The target is a HEAT repeat domain-containing protein from Haloferacales: MSASPRSSFQKAVSKQTPAQAREDAINRLIESGATRELRTIVLASGLDARFRRQAIDGLGRANGTAALEMLAGDRSLHPVLRSRAKELQ

The starting antibody Fv, numbered sequentially along each chain: VH: EVQLLESGGGLVQPGGSLRLSCAASGFTISDYLMSWVRQAPGKGLEWVSAISGGRGRTYYADSVKGRFTISRDNSKNTLYLQMNSLRAEDTAVYYCVKDRRPSWGLESSGFESWGRGTTVTVSS VL: QSVLTQPPSVSEAPGQRVTIACSGSSSIFDGSDVSWYQQLPGKAPTLLIYYDDERPSGVSDRFSGSKSGTSASLAISGLQSEDEADYYCAARDSARKTFVFGGGTKVTVL

Modelled complex:
């Protein structure tokens, strides 16, 4: 049974969840095209950078063009993440 | 079981060309970041090029940019490296490498699976 | 020459602990995870550590990684003769959109 986008999102942002399970949850969000959840992970400035980078990379799959454009123009986003969004456009 | 089998190495003169192939099995090549990594005799590892999953974004080390082209044929599940304008410093064992998780840009979670390598020798 | 600097060699007696430093610029380490690779003589490299400190399934817990500031470290505890190999760190160079390896460290078991 596939986890829902909401369930996967909650695992991804929970520090109580082991890192591998958080990575797997983000992969499930990417596979399901959960663009809103992925963008929220990118914007979560307190989240470990590995997961924010994974989320930006996942927006590059196919359905994240609008989200990538917004992130690439977001001057409040860390320059590394903003550059990754520009790269994936 | 993931397997990666490189071929196409050989002896070539400076200025020549070779095409390396990497036949992949046990996974779908177009889902993953795939890389070429080389190792000159007695030297360390050097990342050369990568192609991402999905639409296949391509990336190159500065030392090979403009001379090498990475590509794949999804129907054959095969990765390629076209090497033109070869130089003596391109002499190395070339490894085909699969990243640990799917990736759609230049984002790596570890170079998980490596082939046995194919040897390229560029010599007069 | 490498943007990631490792000592060329380290050695210790069996059962002891060795550490291998991997030093780079803050622009690399702030924007990337470090991974570590073991290369046994005559063999292709294998992944030991990813995401700075995670071990793939099947890698002994004698291997551990860490990253702090401008340096990453691989530790091998309980050193055994089969640990004699070359060890490489790797990270993304975000400015160049490339990956880079350290120069490698030969571990010798005395």
């Amino acid at each position: 049974m596939s986890a829902s986008p909401r369930s996967s999102f909650q695992k991804a942002v929970s520090k109580q969840t082991p890192a591998q399970a958080r990575e797997d949850a983000i992969n499930r969000l990417i596979e399901s095209g959960a663009t809103r959840e992925l963008r929220t992970i990118v914007l979560a400035s307190g989240l470990d950078a590995r997961f924010r980078r994974q989320a930006i990379d996942g927006l590059g799959r196919a359905n994240g063009t609008a989200a990538l454009e917004m992130l690439a123009g977001d001057r409040s986003l860390h320059p590394v993440l903003r550059s990754r969004a520009k790269e994936l456009q | 079981e993931v397997q990666l089998l490189e071929s196409g190495g050989g002896l070539v003169q400076p200025g020549g060309s070779l095409r390396l192939s990497c036949a992949a099995s046990g996974f779908t090549i177009s889902d993953y970041l795939m890389s070429w990594v080389r190792q000159a005799p007695g030297k360390g590892l050097e990342w050369v090029s990568a192609i991402s999953g999905g639409r296949g974004r391509t990336y190159y080390a500065d030392s090979v940019k403009g001379r090498f082209t990475i590509s794949r044929d999804n129907s054959k599940n095969t990765l390629y490296l076209q090497m033109n304008s070869l130089r003596a410093e391109d002499t190395a064992v070339y490894y085909c490498v699969k990243d640990r998780r799917p990736s759609w840009g230049l984002e790596s979670s570890g170079f998980e699976s490596w082939g046995r390598g194919t040897t390229v020798t560029v010599s007069s | 020459q490498s943007v990631l600097t490792q000592p060329p060699s380290v050695s210790e007696a069996p059962g002891q602990r060795v550490t291998i430093a991997c030093s780079g610029s803050s622009s690399i380490f702030d924007g990337s995870d470090v991974s570590w690779y073991q290369q046994l003589p005559g063999k292709a490299p294998t992944l030991l550590i990813y995401y700075d400190d995670e071990r793939p399934s099947g890698v002994s817990d004698r291997f551990s990684g860490s990253k702090s500031g401008t340096s990453a470290s691989l530790a091998i505890s309980g050193l055994q003769s089969e640990d004699e190999a070359d060890y490489y760190c790797a990270a993304r160079d975000s400015a160049r959109k490339t990956f880079v390896f350290g120069g490698g460290t030969k571990v010798t078991v005395l």

All structures and binding outcomes here are computer predictions, not measurements.

## Variant 1: heavy 105, light 54

Heavy Gly105→Lys alters a CDR-H3 residue whose backbone hydrogen-bonds to target Asp57, and light Glu54→Asp shortens a CDR-L2 salt-bridge partner of target Arg50. Should this be considered a gain-of-binding variant?

No, predicted binding falls far below the starting design, which remains the current lead. No reliable complex emerges. Lysine may crowd the site or aspartate may fall short, but the two effects cannot be separated.

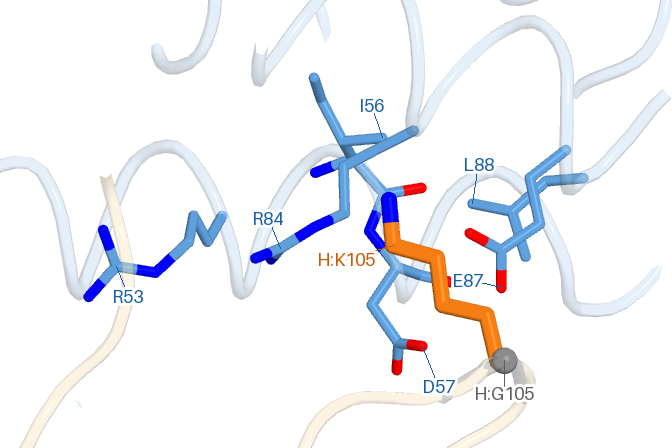
Heavy Gly105→Lys laid onto the earlier pose near target Asp57, Arg84 and Leu88, with the old side chain gray, the new orange and target residues blue. Throughout, dashed lines are the polar contacts of just the one model drawn; the text goes by what most predictions agree on, which may be fewer bonds.

## Variant 2: light 31 and 94

Light Gly31→Phe (CDR-L1) and Ser94→Ala (CDR-L3) replace two residues that hydrogen-bond to target Arg84, the glycine through its backbone. Is this bad news for binding?

Yes, the prediction is far worse, with no dependable pose. Alanine lacks serine's hydroxyl and phenylalanine adds bulk, but neither can be blamed individually.

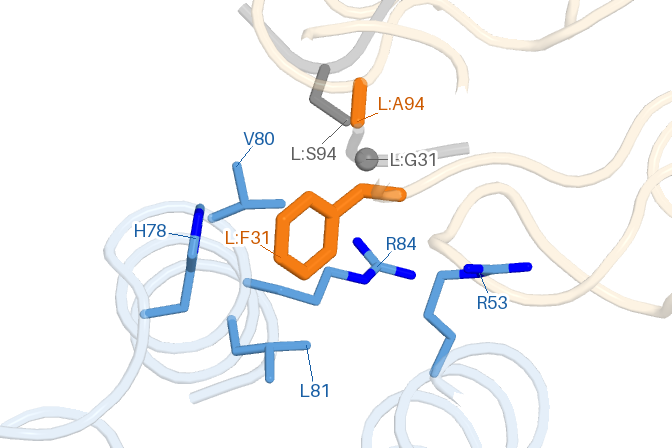
Light Gly31→Phe and Ser94→Ala with target His78, Val80, Leu81 and Arg84.

## Variant 3: heavy 107

Heavy Glu107→Asp shortens a CDR-H3 residue that forms salt bridges with target Arg53 and Arg84 and lies against Arg53 and Asp57. Does it gain or lose affinity relative to the current lead?

It loses a great deal of predicted affinity. The charge is preserved, so reach might matter in this setting, but the docking is too uncertain to tell.

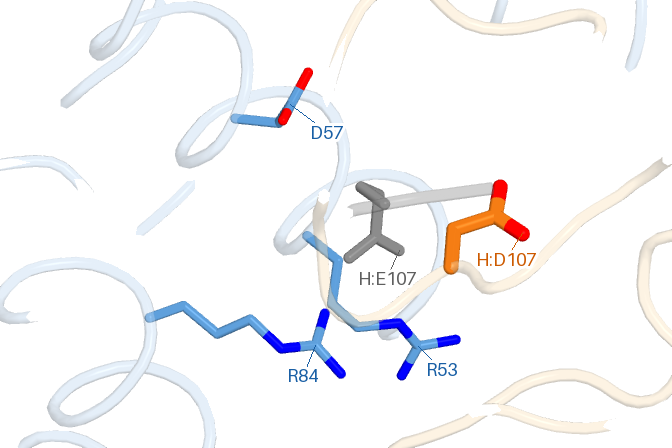
Heavy Glu107→Asp laid onto the earlier pose beside target Arg53, Asp57 and Arg84.

## Variant 4: light 31

Light Gly31→Met adds a flexible, hydrophobic side chain where the backbone bonds to target Arg84. Is it positive, negative or null for affinity?

Strongly negative, by prediction. The antibody finds no convincing placement, leaving no contacts to explain the loss.

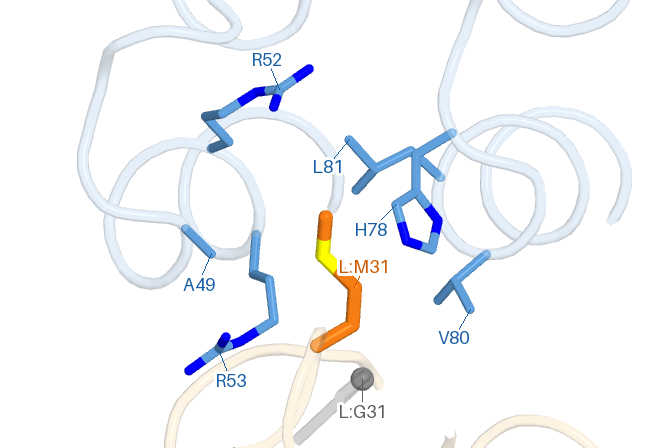
Light Gly31→Met with target Ala49, His78, Val80 and Leu81.

## Variant 5: heavy 107, light 99

Heavy Glu107→Asp, at the residue bridging target Arg53 and Arg84, now comes with light Phe99→Leu, at a CDR-L3 position with no lasting target contact. Can the pair be regarded as beneficial for engaging the target?

Yes, predicted binding improves, and both swaps enter the current lead. Heavy Asp107 keeps the bridge to target Arg84 but not Arg53, and sits against the like-charged Asp57. Hydrogen bonds from heavy Arg55 and light Ser94 disappear, and light Leu99 stays off the target.

These contacts do not explain the gain. Since the aspartate alone fared badly, the leucine appears to help it indirectly, perhaps by changing how the loops settle.

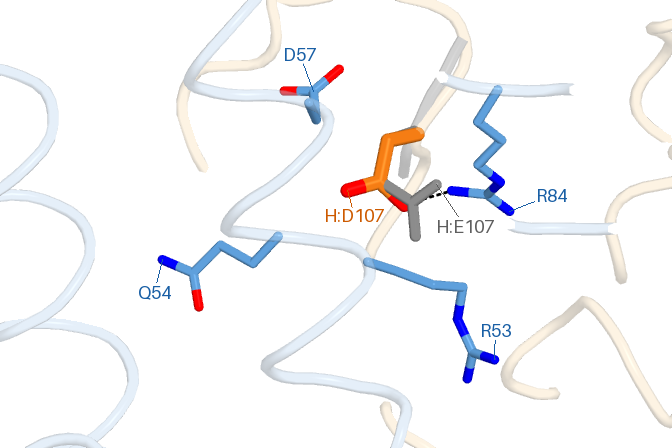
Heavy Glu107→Asp with target Arg53, Gln54, Asp57 and Arg84.

## Variant 6: light 94

Light Ser94→Asn replaces a residue that now only grazes target Val80 and Arg84. Should this count as a gain-of-binding variant?

Yes, it gains predicted binding and becomes the current lead. Asparagine rests on target Val80 and hydrogen-bonds to Arg84, probably because its amide reaches farther than a hydroxyl. New hydrogen bonds also join light Asp30 to target His78, and the light Gly31 backbone to target Arg53.

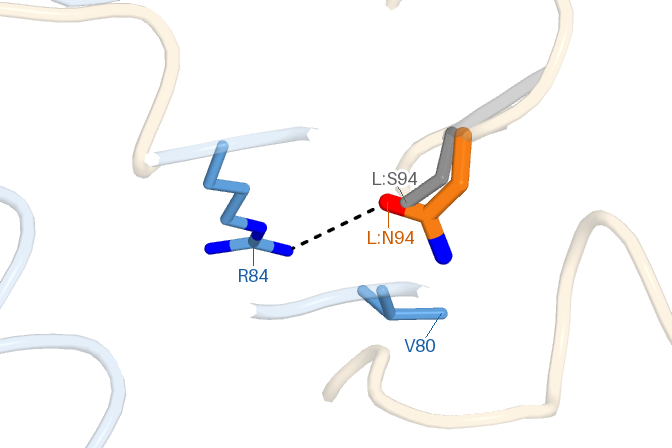
Light Ser94→Asn with target Val80 and Arg84.

## Variant 7: heavy 59, light 51

Heavy Tyr59→Gln replaces a CDR-H2 residue that touches and hydrogen-bonds to target Glu87. Light Tyr51→His replaces a CDR-L2 residue that bonds to target Glu23 and lies against Arg50. Would this be bad news for binding?

Yes, predicted binding weakens, and both tyrosines stay. The glutamine makes no stable contact, while the histidine keeps target Arg50 but loses Glu23. Tyrosine's length and hydroxyl probably suit these glutamates, though each swap's share is unknown.

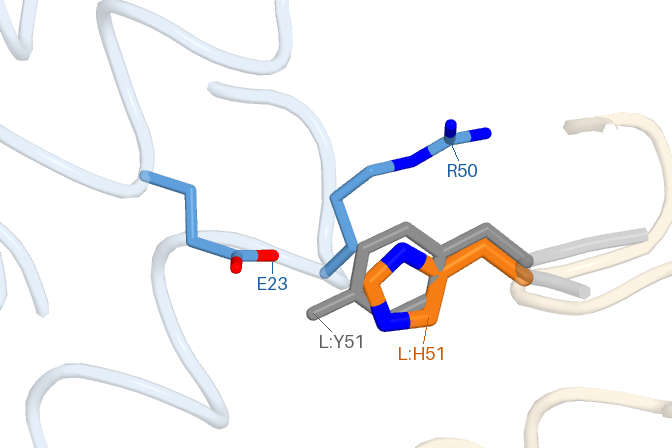
Light Tyr51→His with target Glu23 and Arg50.

## Variant 8: heavy 105

Heavy Gly105→Ala adds a methyl group where the backbone bonds to target Asp57. Is affinity gained or lost against the current lead?

Predicted affinity drops sharply. Alanine keeps the bond and adds packing against target Asp57 and Leu88, but heavy Tyr59 and Asp107 lose packing and light Gly31 loses its bond to target Arg53. The loop may need glycine's small size or backbone freedom.

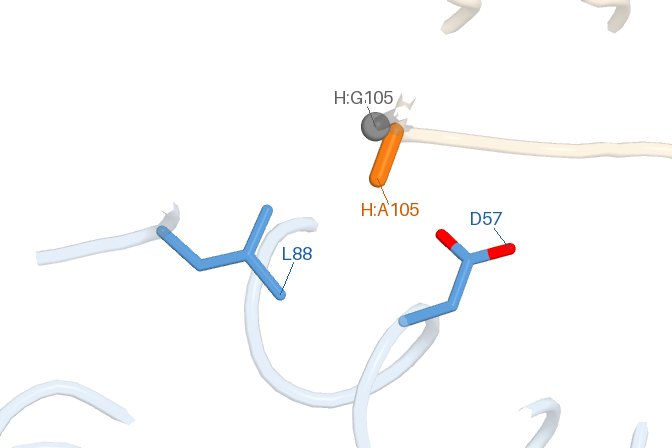
Heavy Gly105→Ala with target Asp57 and Leu88.

## Variant 9: light 31

Light Gly31→Met is tried on the current lead, where the glycine backbone bonds to both target Arg53 and Arg84. Does it rate as positive, negative or null for affinity?

Positive, according to the prediction, and methionine joins the current lead. It keeps the bond to target Arg53, gives up that to Arg84, and nestles against Ala49, His78, Val80 and Leu81. Covering this largely nonpolar patch probably supplies the gain. The same swap did badly in the starting design, so its value seems to depend on the intervening changes.

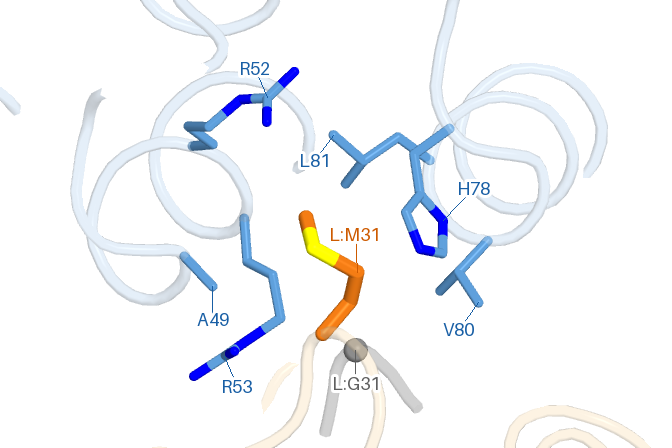
Light Gly31→Met with target Ala49, Arg53, His78, Val80 and Leu81.

## Variant 10: heavy 107

Heavy Asp107→Asn neutralizes a residue that now bridges target Arg53 and Arg84 while pressing against Asp57. Is this beneficial for engagement?

No, it is predicted to be highly detrimental. Asparagine hydrogen-bonds to target Arg53 and the Arg50 backbone, but the pose shifts and heavy Arg57 lets go of target Gly60 and Leu88. The two salt bridges apparently outweigh any repulsion from target Asp57.

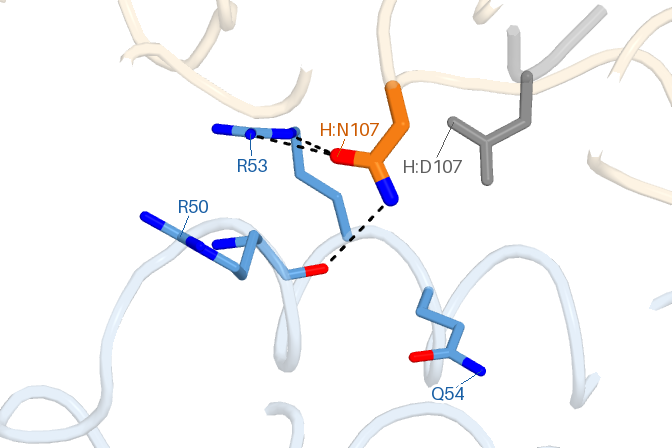
Heavy Asp107→Asn, with the old binder laid onto the new pose, beside target Arg50, Arg53 and Gln54.

## Variant 11: heavy 102 and 103

In CDR-H3, heavy Pro102→Val replaces a residue that brushes target Asn27 and Asp57, and heavy Ser103→Asn replaces one that hydrogen-bonds to Asp57. Is this a gain-of-binding variant?

No, predicted binding is far poorer, and no trustworthy pose forms. Losing proline's rigidity or serine's compact hydrogen bond could each be responsible.

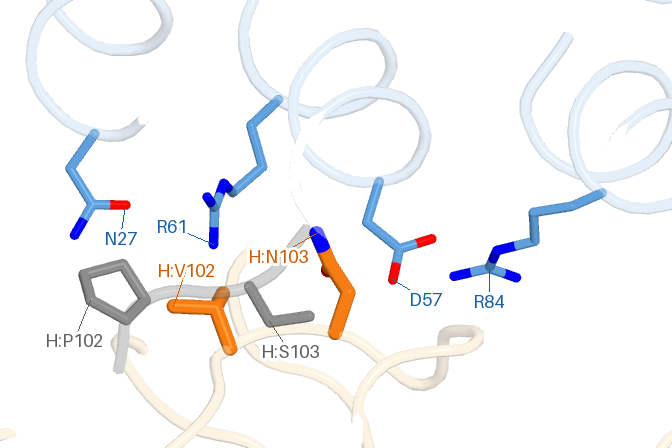
Heavy Pro102→Val and Ser103→Asn with target Asn27, Asp57, Arg61 and Arg84.

## Variant 12: light 31

Light Met31→Phe puts a ring where methionine covers target Ala49, His78, Val80 and Leu81 and bonds through its backbone to Arg53. Is that bad news for binding?

It is neither good nor bad: predicted binding is about the same, and methionine stays. Phenylalanine keeps those contacts and also leans on target Arg52 and Arg53, while heavy Arg57 loses its bond to target Gly60. In this background, the patch seems to accept either large hydrophobic residue.

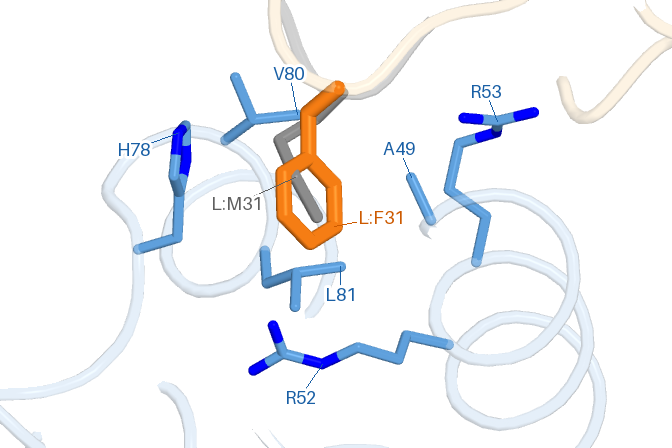
Light Met31→Phe with target Ala49, Arg52, Arg53, His78, Val80 and Leu81.

## Variant 13: heavy 107

Heavy Asp107→Leu puts a hydrocarbon side chain in place of the acid that pairs with target Arg53 and Arg84. Does it gain or lose affinity?

It loses heavily in predicted affinity. Leucine holds no consistent target contact. Together with the asparagine result, this suggests that the site needs negative charge, and similar size is no substitute.

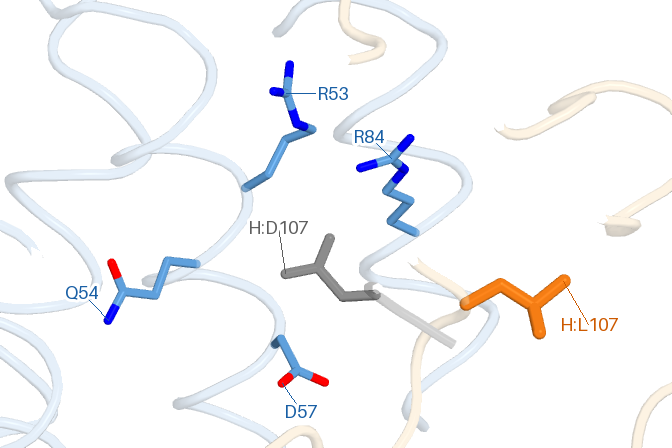
Heavy Asp107→Leu with target Arg53, Gln54, Asp57 and Arg84.

## Variant 14: heavy 100 and 105

Heavy Arg100→Tyr changes a CDR-H3 salt-bridge partner of target Glu23, and heavy Gly105→Tyr enlarges the residue whose backbone bonds to target Asp57. Is the pair positive, negative or null for affinity?

The prediction is strongly negative. Heavy Tyr100 only skims target Gln20 and Glu23. Heavy Tyr105 spreads over target Asp57, Arg84, Glu87 and Leu88 but loses the backbone bond, and heavy Trp104 slips off target Ile30. Either swap could be costly, though the alanine result already argues for glycine at heavy 105.

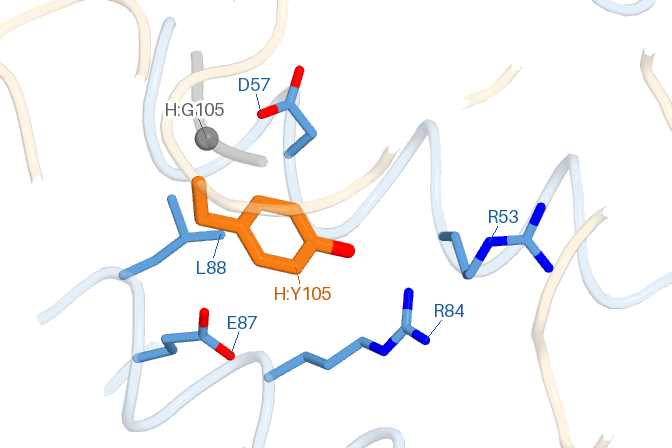
Heavy Gly105→Tyr with target Asp57, Arg84, Glu87 and Leu88.

## Variant 15: heavy 101

Heavy Arg101→Leu replaces a CDR-H3 residue lying against target Glu23 and Gln54. Can it be regarded as beneficial?

No, computed binding is much worse. Leucine keeps only target Glu23, and heavy Trp104 loses target Ile30 and Gly58. Arginine's length and charge probably suit this polar, acidic surface and help position the loop.

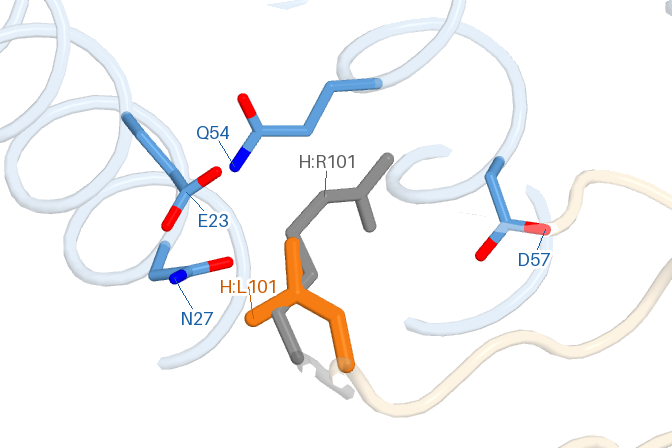
Heavy Arg101→Leu with target Glu23, Asn27, Gln54 and Asp57.

## Variant 16: light 33

Light Asp33→Arg reverses the charge of a CDR-L1 residue that touches target Arg53 and forms a salt bridge with it. Should it be considered a gain-of-binding variant?

No, it suffers a large predicted loss. Arginine finds a salt bridge to target Asp48, but abandons Arg53 and approaches the like-charged Arg50. This basic stretch seems to favor an acidic partner.

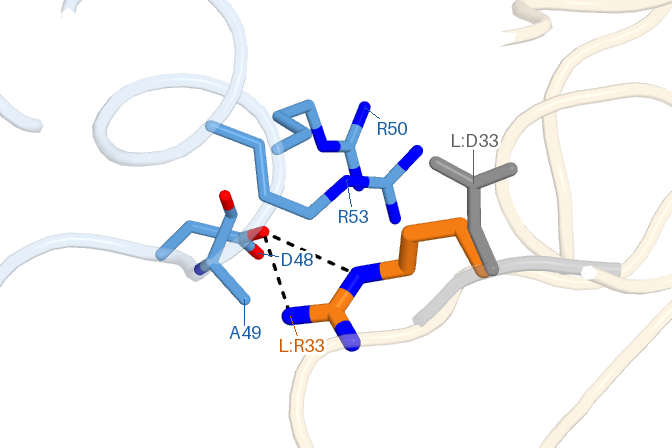
Light Asp33→Arg with target Asp48, Ala49, Arg50 and Arg53.

## What the target wants

The best design is variant 9, which carries heavy Glu107→Asp and light Gly31→Met, Ser94→Asn and Phe99→Leu. It is predicted to bind far better than the start, with a confidently modelled interface.

Its sequence is: VH: EVQLLESGGGLVQPGGSLRLSCAASGFTISDYLMSWVRQAPGKGLEWVSAISGGRGRTYYADSVKGRFTISRDNSKNTLYLQMNSLRAEDTAVYYCVKDRRPSWGLDSSGFESWGRGTTVTVSS VL: QSVLTQPPSVSEAPGQRVTIACSGSSSIFDMSDVSWYQQLPGKAPTLLIYYDDERPSGVSDRFSGSKSGTSASLAISGLQSEDEADYYCAARDNARKTLVFGGGTKVTVL

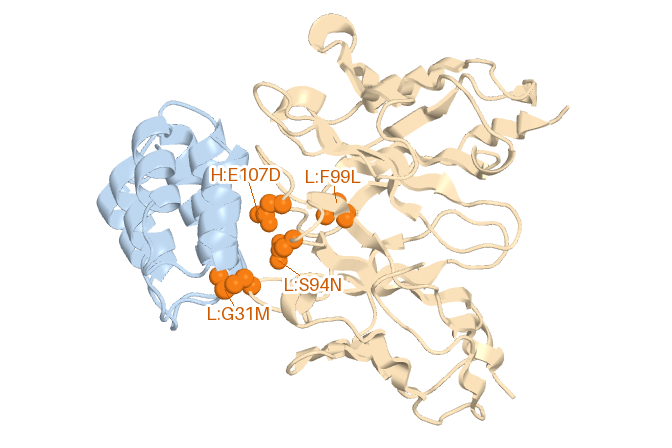
The whole final complex, with the target pale blue, the binder pale orange and side chains that differ from the start as orange spheres.

The predictions favor acids facing the target's arginines: heavy Asp107 for Arg53 and Arg84, and light Asp33 for Arg53. The aspartate at heavy 107 helps only in designs that also carry light Leu99. Light Asp53 and Glu54 pair with target Arg50, though neither is tested alone.

Around target Glu23 and Asp57, they favor keeping CDR-H3 intact, with heavy Arg100 and Arg101 toward Glu23, and Ser103 and Gly105 bonding to Asp57. Heavy Trp104, never swapped, covers target Ile30, Gly58, Gly60 and Arg61. Heavy Tyr59 and light Tyr51 supply hydroxyls to target Glu87 and Glu23.

With the earlier swaps in place, the target's Ala49, His78, Val80 and Leu81 patch welcomes methionine or phenylalanine at light 31. Asparagine is preferred to serine at light 94, although its contacts do not persist in the final model.

The predictions argue against neutralizing heavy 107, reversing the charge at light 33, putting leucine at heavy 101 or enlarging heavy 105. Extra contacts at one position are a poor trade when neighboring residues lose their hold.